The target, a bacterial four-helix bundle protein: MNDEGPSKRQADYAASFRDLRVYQASLELSLAIFEVSKSFPKEERFSLIDQIRRSSRAVAANLTEAWAKRRYPAAFIAKLSDSLGEAFETQSWLDQARQTGYLDDSTHQTLDSKCVHIGSMLRAMENKADSFCGPRS

The starting binder, a 117-residue nanobody (VHH): EVQLVESGGGLVQPGRSLTLSCAASGSLSSSDFLGWYRQAPGKQRELVAAIIRTVILYADSVKGRFTISRDNAKNSIYLQMNSLRPEDTALYYCARSILGRGGKEYWGQGTQVTVSS

Predicted complex (target, then binder):
């Protein structure tokens, strides 16, 4: 598990978006966000809770759309950028949860670090778009 | 008031295994967050592994090599570290907290792990 991003072998070998390490990491993030947000006050149900759950789940959703668009490198990259944007938005919601006292420093750092790592994997995929967008050979 | 004491650190050769333990002076059963962090000299403290309620997260650099676990009966948290590398050299801290308003966060003083030939 030393691969910080997708490799040419991973792209050549993946039969499904489910095989991508970044997809698996994004599901781990959204599940952790789901569990943590259960401790947020109920008055946030239709505000911060709704928003952070939506953005964290959208990381995976946009990644899946990118996978579907692999035939078109520019479209693939655009959807990866959308996924990265959702990871950043999730970080913003985490900062706000910390600011309002819903998260302590260690929980915030843990979830934020996960978002950073996902972002690194998304950038690596963008840099290797040719490996994902179909065989050139 | 809960105190956390780490143990099990030491000097080991690359490729070897080590188990860290974190003993709590009080019950861990109500903990929402249990984690291991590490800090190498001159670097910022970084996440190694965490249990957030039922969800387990690992830093990418240790995934597949390290395993975090808890034993509520022994009031202990463990970090099994396999296939150790020189870059795993650091002071390792455990932490616990109870999430939500009024929750408290507790840290241990750390145990040193040195991976060197």
């Amino acid at each position: 598990m030393n691969d910080e991003g997708p490799s040419k072998r991973q792209a050549d070998y993946a039969a499904s978006f489910r095989d991508l390490r970044v997809y698996q990491a994004s599901l781990e993030l959204s599940l952790a966000i789901f569990e943590v947000s259960k401790s947020f006050p109920k008055e946030e149900r239709f505000s911060l809770i709704d928003q952070i759950r939506r953005s964290s789940r959208a990381v995976a959703a946009n990644l899946t759309e990118a996978w579907a668009k692999r035939r078109y490198p520019a479209a693939f990259i655009a959807k990866l950028s959308d996924s990265l944007g959702e990871a950043f938005e999730t970080q913003s919601w985490l900062d706000q949860a910390r600011q309002t006292g819903y998260l302590d420093d260690s929980t915030h750092q843990t979830l934020d670090s996960k978002c950073v790592h996902i972002g690194s994997m998304l950038r690596a995929m963008e840099n290797k778009a040719d490996s994902f967008c179909g065989p050139r050979s | 008031e809960v105190q956390l004491v780490e143990s099990g650190g030491g000097l080991v050769q690359p490729g070897r295994s080590l188990t860290l333990s974190c003993a709590a002076s009080g019950s861990l059963s109500s903990s929402d967050f249990l984690g291991w962090y590490r800090q190498a000299p001159g670097k910022q403290r970084e996440l190694v592994a965490a249990i957030i309620r039922t969800v387990i997260l690992y830093a990418d650099s240790v995934k597949g090599r390290f395993t975090i676990s808890r034993d509520n009966a022994k009031n202990s948290i463990y970090l099994q570290m396999n296939s150790l590398r020189p870059e795993d050299t650091a002071l390792y801290y455990c932490a616990r907290s109870i999430l939500g308003r009024g929750g408290k966060e507790y840290w241990g003083q750390g145990t040193q792990v040195t991976v060197s030939s």

The site spans two helical stretches of the target. One presents Leu31, Ala32 and Val36 beside the acidic Glu28 and Glu35. The other runs from Asp105 through Ser106, Thr107 and Thr110 to His117, and is preceded by a loop bearing Tyr102 and Asp104. The binder's CDR2 faces the first stretch, while CDR1, CDR3 and part of the framework cover the second. Numbering is sequential along each chain and follows no antibody scheme. All structures and binding changes here come from a model's assessment of each complex, and none is measured.

The first mutant combines L57K, R101H and E105Y, and is predicted to bind far more weakly than its parent, the starting design. In the parent, binder Leu57 rests against target Glu28, binder Arg101 hydrogen-bonds to the backbone of target Thr100, and binder Glu105 hydrogen-bonds to target Ser106. The mutant cannot be placed reliably on the target, so its contacts are unknown and no single edit can be blamed.

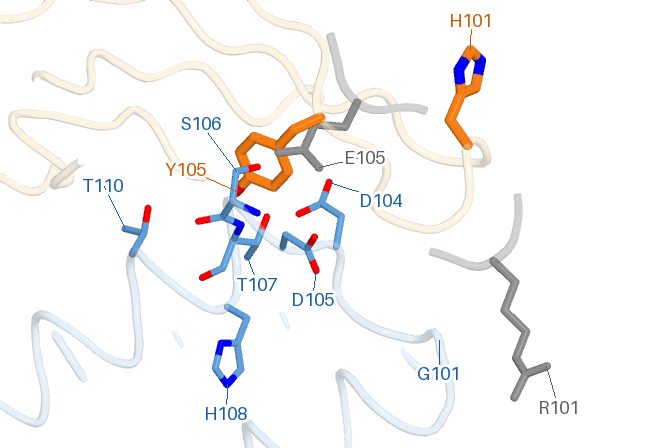
E105Y and R101H are overlaid on the parent's pose near target Gly101, Asp104, Asp105 and Ser106, with old side chains gray, new ones orange and target residues blue. Only one of the repeated predictions is pictured each time, with dashes for its possible hydrogen bonds; the text follows the consensus of the predictions, so the two can differ.

Versus the parent, R53N is predicted to bind far better. Arg53 in the binder's CDR2 lies against target Glu35 and hydrogen-bonds to its backbone, whereas asparagine keeps the packing and bonds to the side chain. Nearby, binder Phe33 gains contact with target Val36, binder Ile52 with target Glu35, and binder Leu57 with target Ala32. Target Ser106 loses its contact with binder Phe33 and its backbone bond to binder Glu105. The shorter side chain may let CDR2 settle closer to the helix. This mutant becomes the parent.

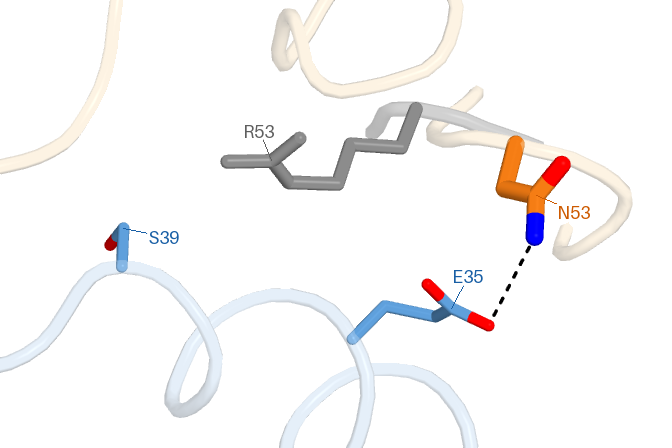
R53N is shown with target Glu35 and Ser39.

The L57F edit seems to hurt predicted binding badly. Binder Leu57 sits among target Glu28, Ala32 and Lys114, where the two helices meet. The phenylalanine mutant has no dependable pose, but a plausible reading is that a large, rigid ring suits this space less well than an aliphatic side chain.

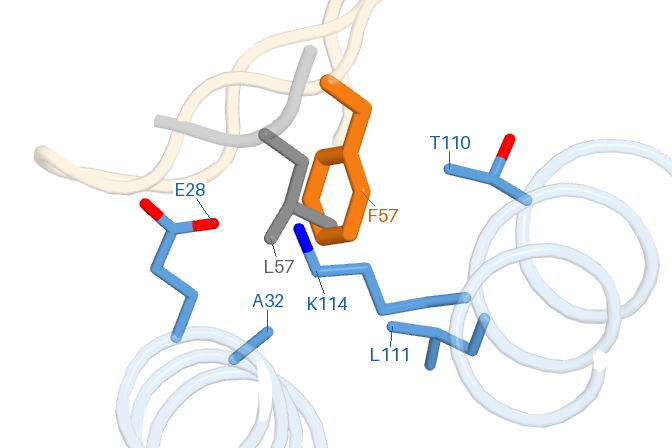
L57F is shown among target Glu28, Ala32, Thr110, Leu111 and Lys114.

With F33L, N53R and S97I together, interaction with the target is expected to be strongly disfavoured. The parent's Phe33 spans both helices at target Val36, Thr107 and Thr110, and its Ser97 hydrogen-bonds to target Asp104, Ser106 and Thr107. The edits remove that ring and that hydroxyl, and also undo R53N. Any of these could matter, and the modelled complex is too uncertain to separate them.

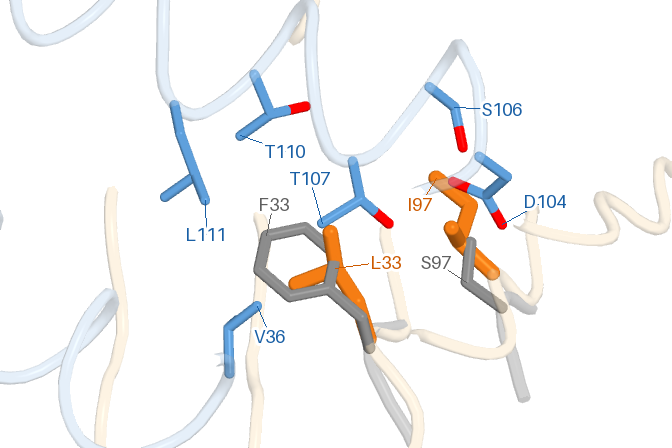
F33L and S97I are overlaid on the parent's pose beside target Val36, Asp104, Ser106, Thr107 and Thr110.

The mutant carrying L57F, S97H and R101K falls far short of the parent in modelled binding. Binder Phe57 keeps leucine's partners and adds target Thr110 and Leu111. Binder His97 still hydrogen-bonds to target Asp104 but no longer to Ser106 or Thr107, and binder Lys101 lacks the salt bridge that the parent's arginine now makes with target Glu43. Binder Phe33 also loses target Val36, and binder Trp107 loses target Ser106. Extra packing at one position evidently need not improve the whole interface.

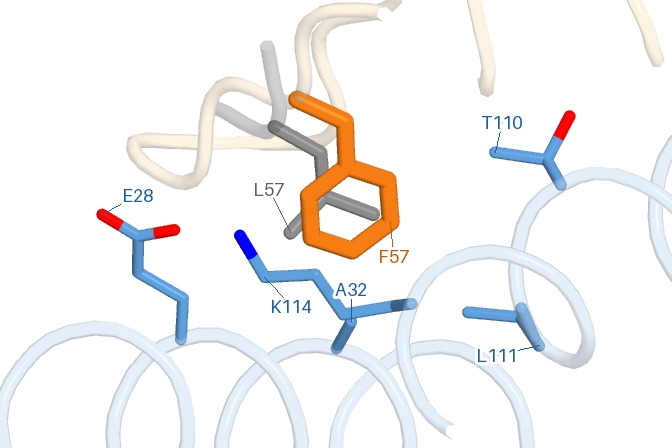
L57F is drawn with target Glu28, Ala32, Thr110, Leu111 and Lys114.

I52H, within the binder's CDR2, strongly disfavours predicted binding. The parent's Ile52 lies against target Glu35 and Val36, offering a branched hydrocarbon surface to the valine. Histidine is flatter and more polar, which probably suits this patch poorly, although there is no trustworthy pose to confirm it.

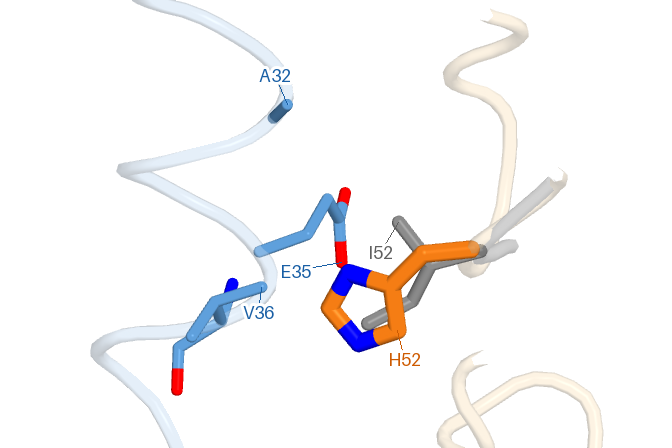
I52H is overlaid on the parent's pose next to target Ala32, Glu35 and Val36.

Set against the same parent, I52K is computed to bind much more weakly. Lysine might in principle pair with target Glu35, but no convincing arrangement of the complex emerges. Together with the histidine result, this suggests that binder position 52 needs nonpolar packing against target Val36 more than a partner for the nearby acid.

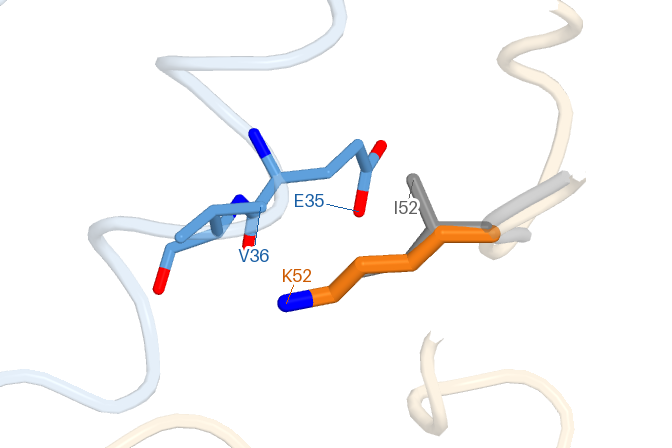
I52K is overlaid on the parent's pose next to target Glu35 and Val36.

Compared with the parent, I56T binds better in the prediction. Neither isoleucine nor threonine at this CDR2 position makes a persistent contact with the target, so the contacts do not explain the gain. The edit is carried forward, and the parent now holds R53N and I56T.

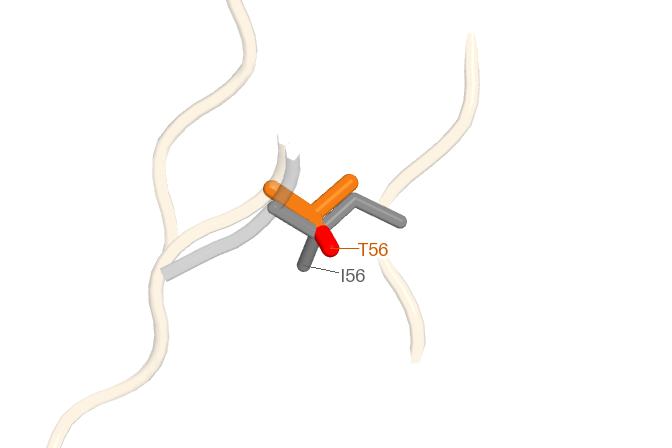
I56T is shown with no target residue close enough to be drawn.

The V55L edit appears to do considerable harm to modelled binding. Binder Val55 nestles against target Leu31 and Ala32, while leucine only grazes Ala32. Packing is also lost between binder Asn53 and target Glu35, binder Leu57 and target Glu28, and binder Tyr37 and target Ser106. Both side chains are hydrophobic, so shape is the likely issue, with the longer one perhaps displacing CDR2 from the helix.

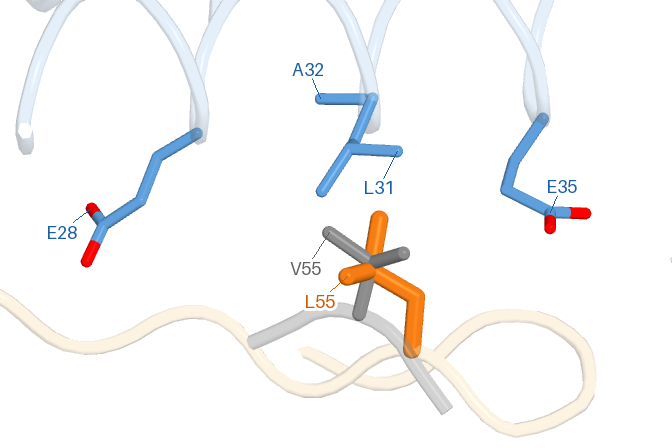
V55L is shown with target Glu28, Leu31, Ala32 and Glu35.

Under N53H, L57I and S97K, the interaction is predicted to be heavily disfavoured. The edits replace the binder's amide at target Glu35, reshape its contact with target Glu28 and Ala32, and put a long cation where serine bonds to target Asp104 and Thr107. The mutant's placement is unresolved, and the loss cannot be assigned to one edit.

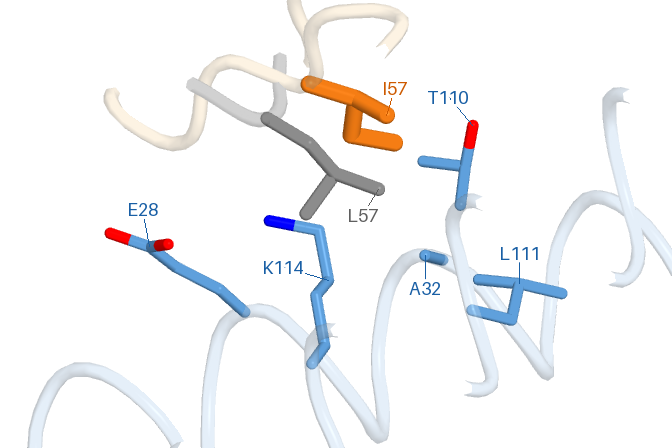
L57I is shown among target Glu28, Ala32, Thr110, Leu111 and Lys114.

A binder carrying L57E, L99G and G100H underperforms the parent by a wide margin in computed binding. With no reliable pose, only the parent's contacts offer clues. L57E brings a negative charge toward target Glu28, and L99G removes the side chain covering target Val36 and Thr107. G100H replaces a flexible glycine whose backbone bonds to that of target Tyr102. Each is a plausible cost.

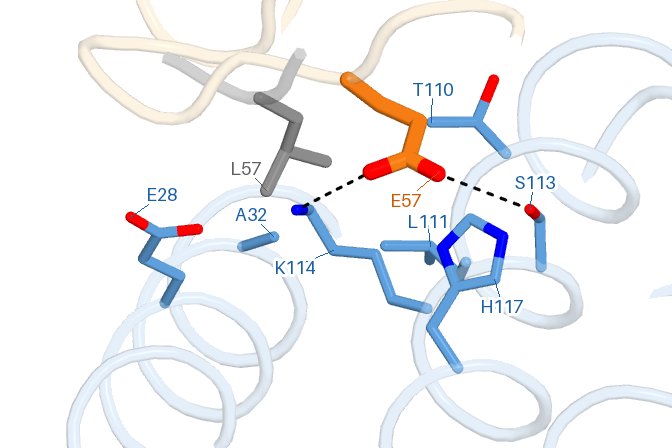
L57E is shown with target residues including Glu28, Ala32, Lys114 and His117.

S31G, F33Y and E105D, in the binder's CDR1 and CDR3, together weigh heavily against predicted binding. The parent's Ser31 only brushes target Ser39. F33Y adds a hydroxyl to the ring lying on target Val36, Thr107 and Thr110, and E105D shortens the side chain that reaches target Ser106. Burying the hydroxyl or losing that hydrogen bond could be costly, but the model settles on no clear complex.

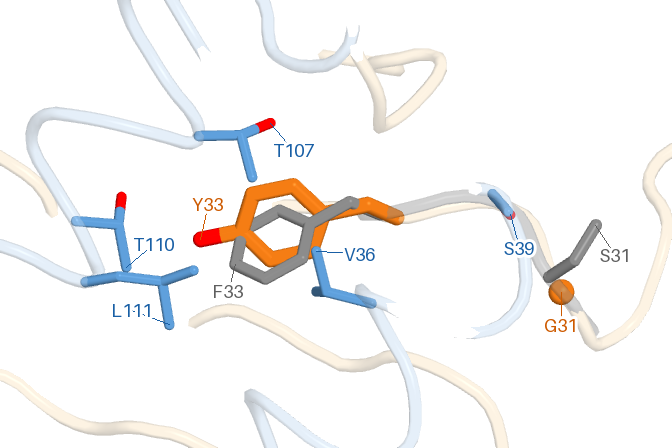
F33Y and S31G are overlaid on the parent's pose near target Val36, Ser39, Thr107 and Thr110.

The R101K mutant and the parent are predicted to bind about equally. Binder Arg101 forms a salt bridge with target Glu43, whereas lysine only skims target Pro41, Gly101 and Tyr102. Binder Val55 meanwhile gains contact with target Glu35. The salt bridge therefore seems dispensable here, which hints that R101K was not the main cost when combined with L57F and S97H. The parent keeps its arginine.

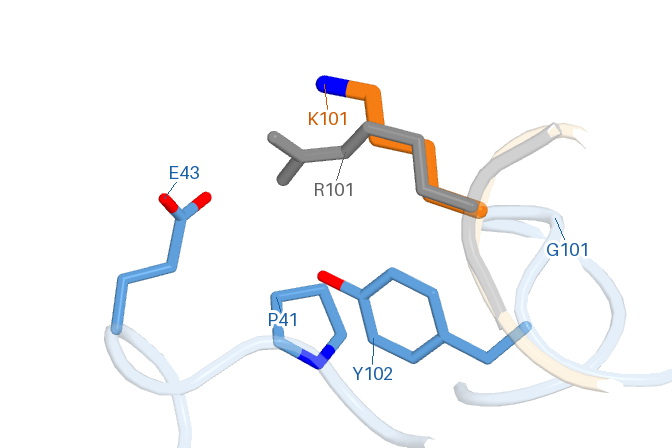
R101K is shown with target Pro41, Glu43, Gly101 and Tyr102.

Relative to the parent, the combination of S31P, L57Y and R101E is expected to bind far worse. Proline constrains the CDR1 backbone, tyrosine puts a ring where leucine meets target Glu28 and Ala32, and glutamate offers a like charge to target Glu43. The result is consistent with the phenylalanine mutants at binder position 57, but the pose is uncertain and tyrosine's share is unknown.

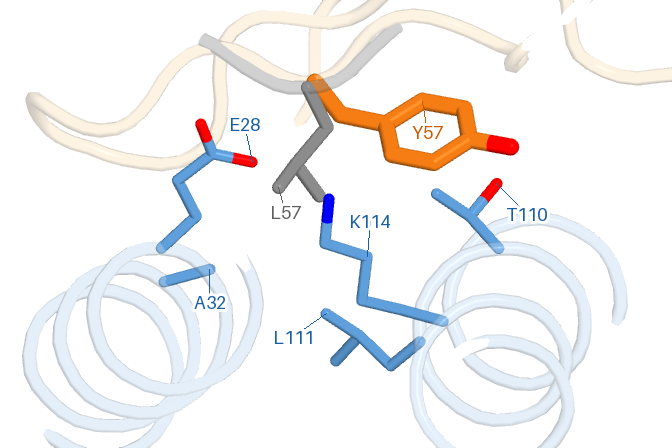
L57Y is overlaid on the parent's pose among target Glu28, Ala32, Thr110, Leu111 and Lys114.

The edits F33L, G100A and R101Y seem to reduce predicted binding sharply, and leave no credible pose. They shrink the binder's contact across target Val36, Thr107 and Thr110, stiffen the backbone that bonds to target Tyr102, and remove the charge facing target Glu43. Both mutants containing F33L fare badly, though each carries other edits too.

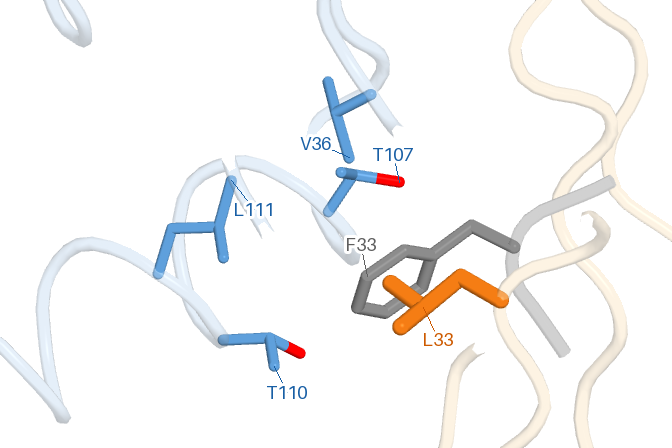
F33L is shown with target Val36, Thr107, Thr110 and Leu111.

With S30D, L57I and G103A, interaction with the target is predicted to be favoured. Binder position 30 has no lasting contact before or after. Binder Ile57 keeps target Ala32 and trades Glu28 for Thr110. Where the parent's Gly103 has no steady partner, alanine lies against target Tyr102 and Leu103, and the backbones of binder Gly102 and Ala103 both hydrogen-bond to that of target Gly101. Binder Val55 also gains target Glu35, although binder Glu105 comes near the like charge of target Asp105. The closer pairing of the loops may explain the gain, but no edit is isolated. All three are kept, and L57I proves at least tolerable in this setting.

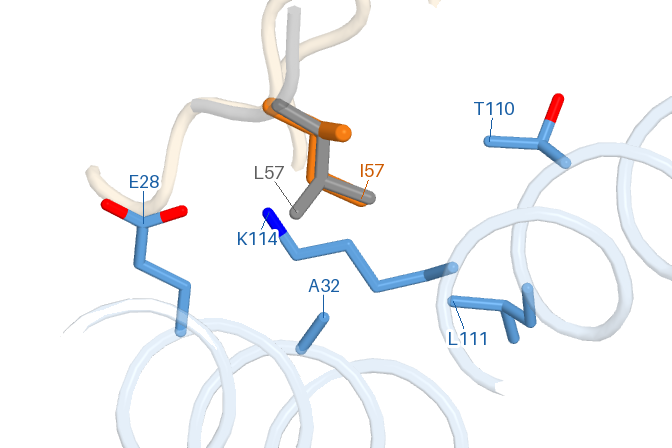
L57I is drawn beside target Glu28, Ala32, Thr110, Leu111 and Lys114.

The best design overall carries S30D, R53N, I56T, L57I and G103A. Its interface is modelled with confidence, and it is predicted to bind far better than the start.

Its sequence: EVQLVESGGGLVQPGRSLTLSCAASGSLSDSDFLGWYRQAPGKQRELVAAIINTVTIYADSVKGRFTISRDNAKNSIYLQMNSLRPEDTALYYCARSILGRGAKEYWGQGTQVTVSS

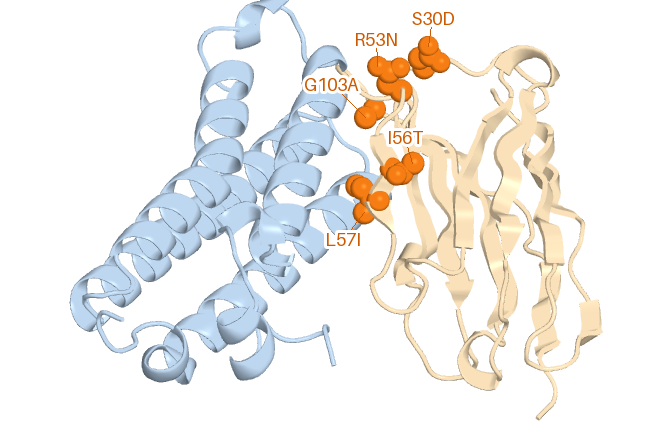
The whole final complex is shown with the target pale blue, the binder pale orange and the side chains that differ from the start as orange spheres.

The predictions favour a binder with compact CDR2 side chains against the target helix from Leu31 to Val36. The firmest evidence comes from single edits to the binder, which prefer Ile52 to histidine or lysine, Asn53 to arginine, Val55 to leucine, and Leu57 to phenylalanine. Isoleucine can also serve at 57, and threonine is preferred to isoleucine at 56 for reasons the contacts do not show.

Elsewhere the evidence rests mostly on combined edits and is less certain. The favoured designs keep binder Phe33 and Leu99 as nonpolar cover for target Val36 and Thr107, with the small hydroxyl of binder Ser97 and the carboxylate of binder Glu105 hydrogen-bonding around target Asp104 to Thr107. In the best design, small residues at binder positions 100, 102 and 103 make backbone bonds to target Gly101 and Tyr102, while binder position 101 accepts arginine or lysine in the one direct comparison. The binder's framework residues Tyr37, Leu47, Asp60, Lys63 and Trp107 also contact the target but are untested. Above all, the predictions advise against extra bulk at binder positions 53, 55 and 57, and against replacing a well-fitted CDR2 side chain with a positive one merely because the target surface is acidic.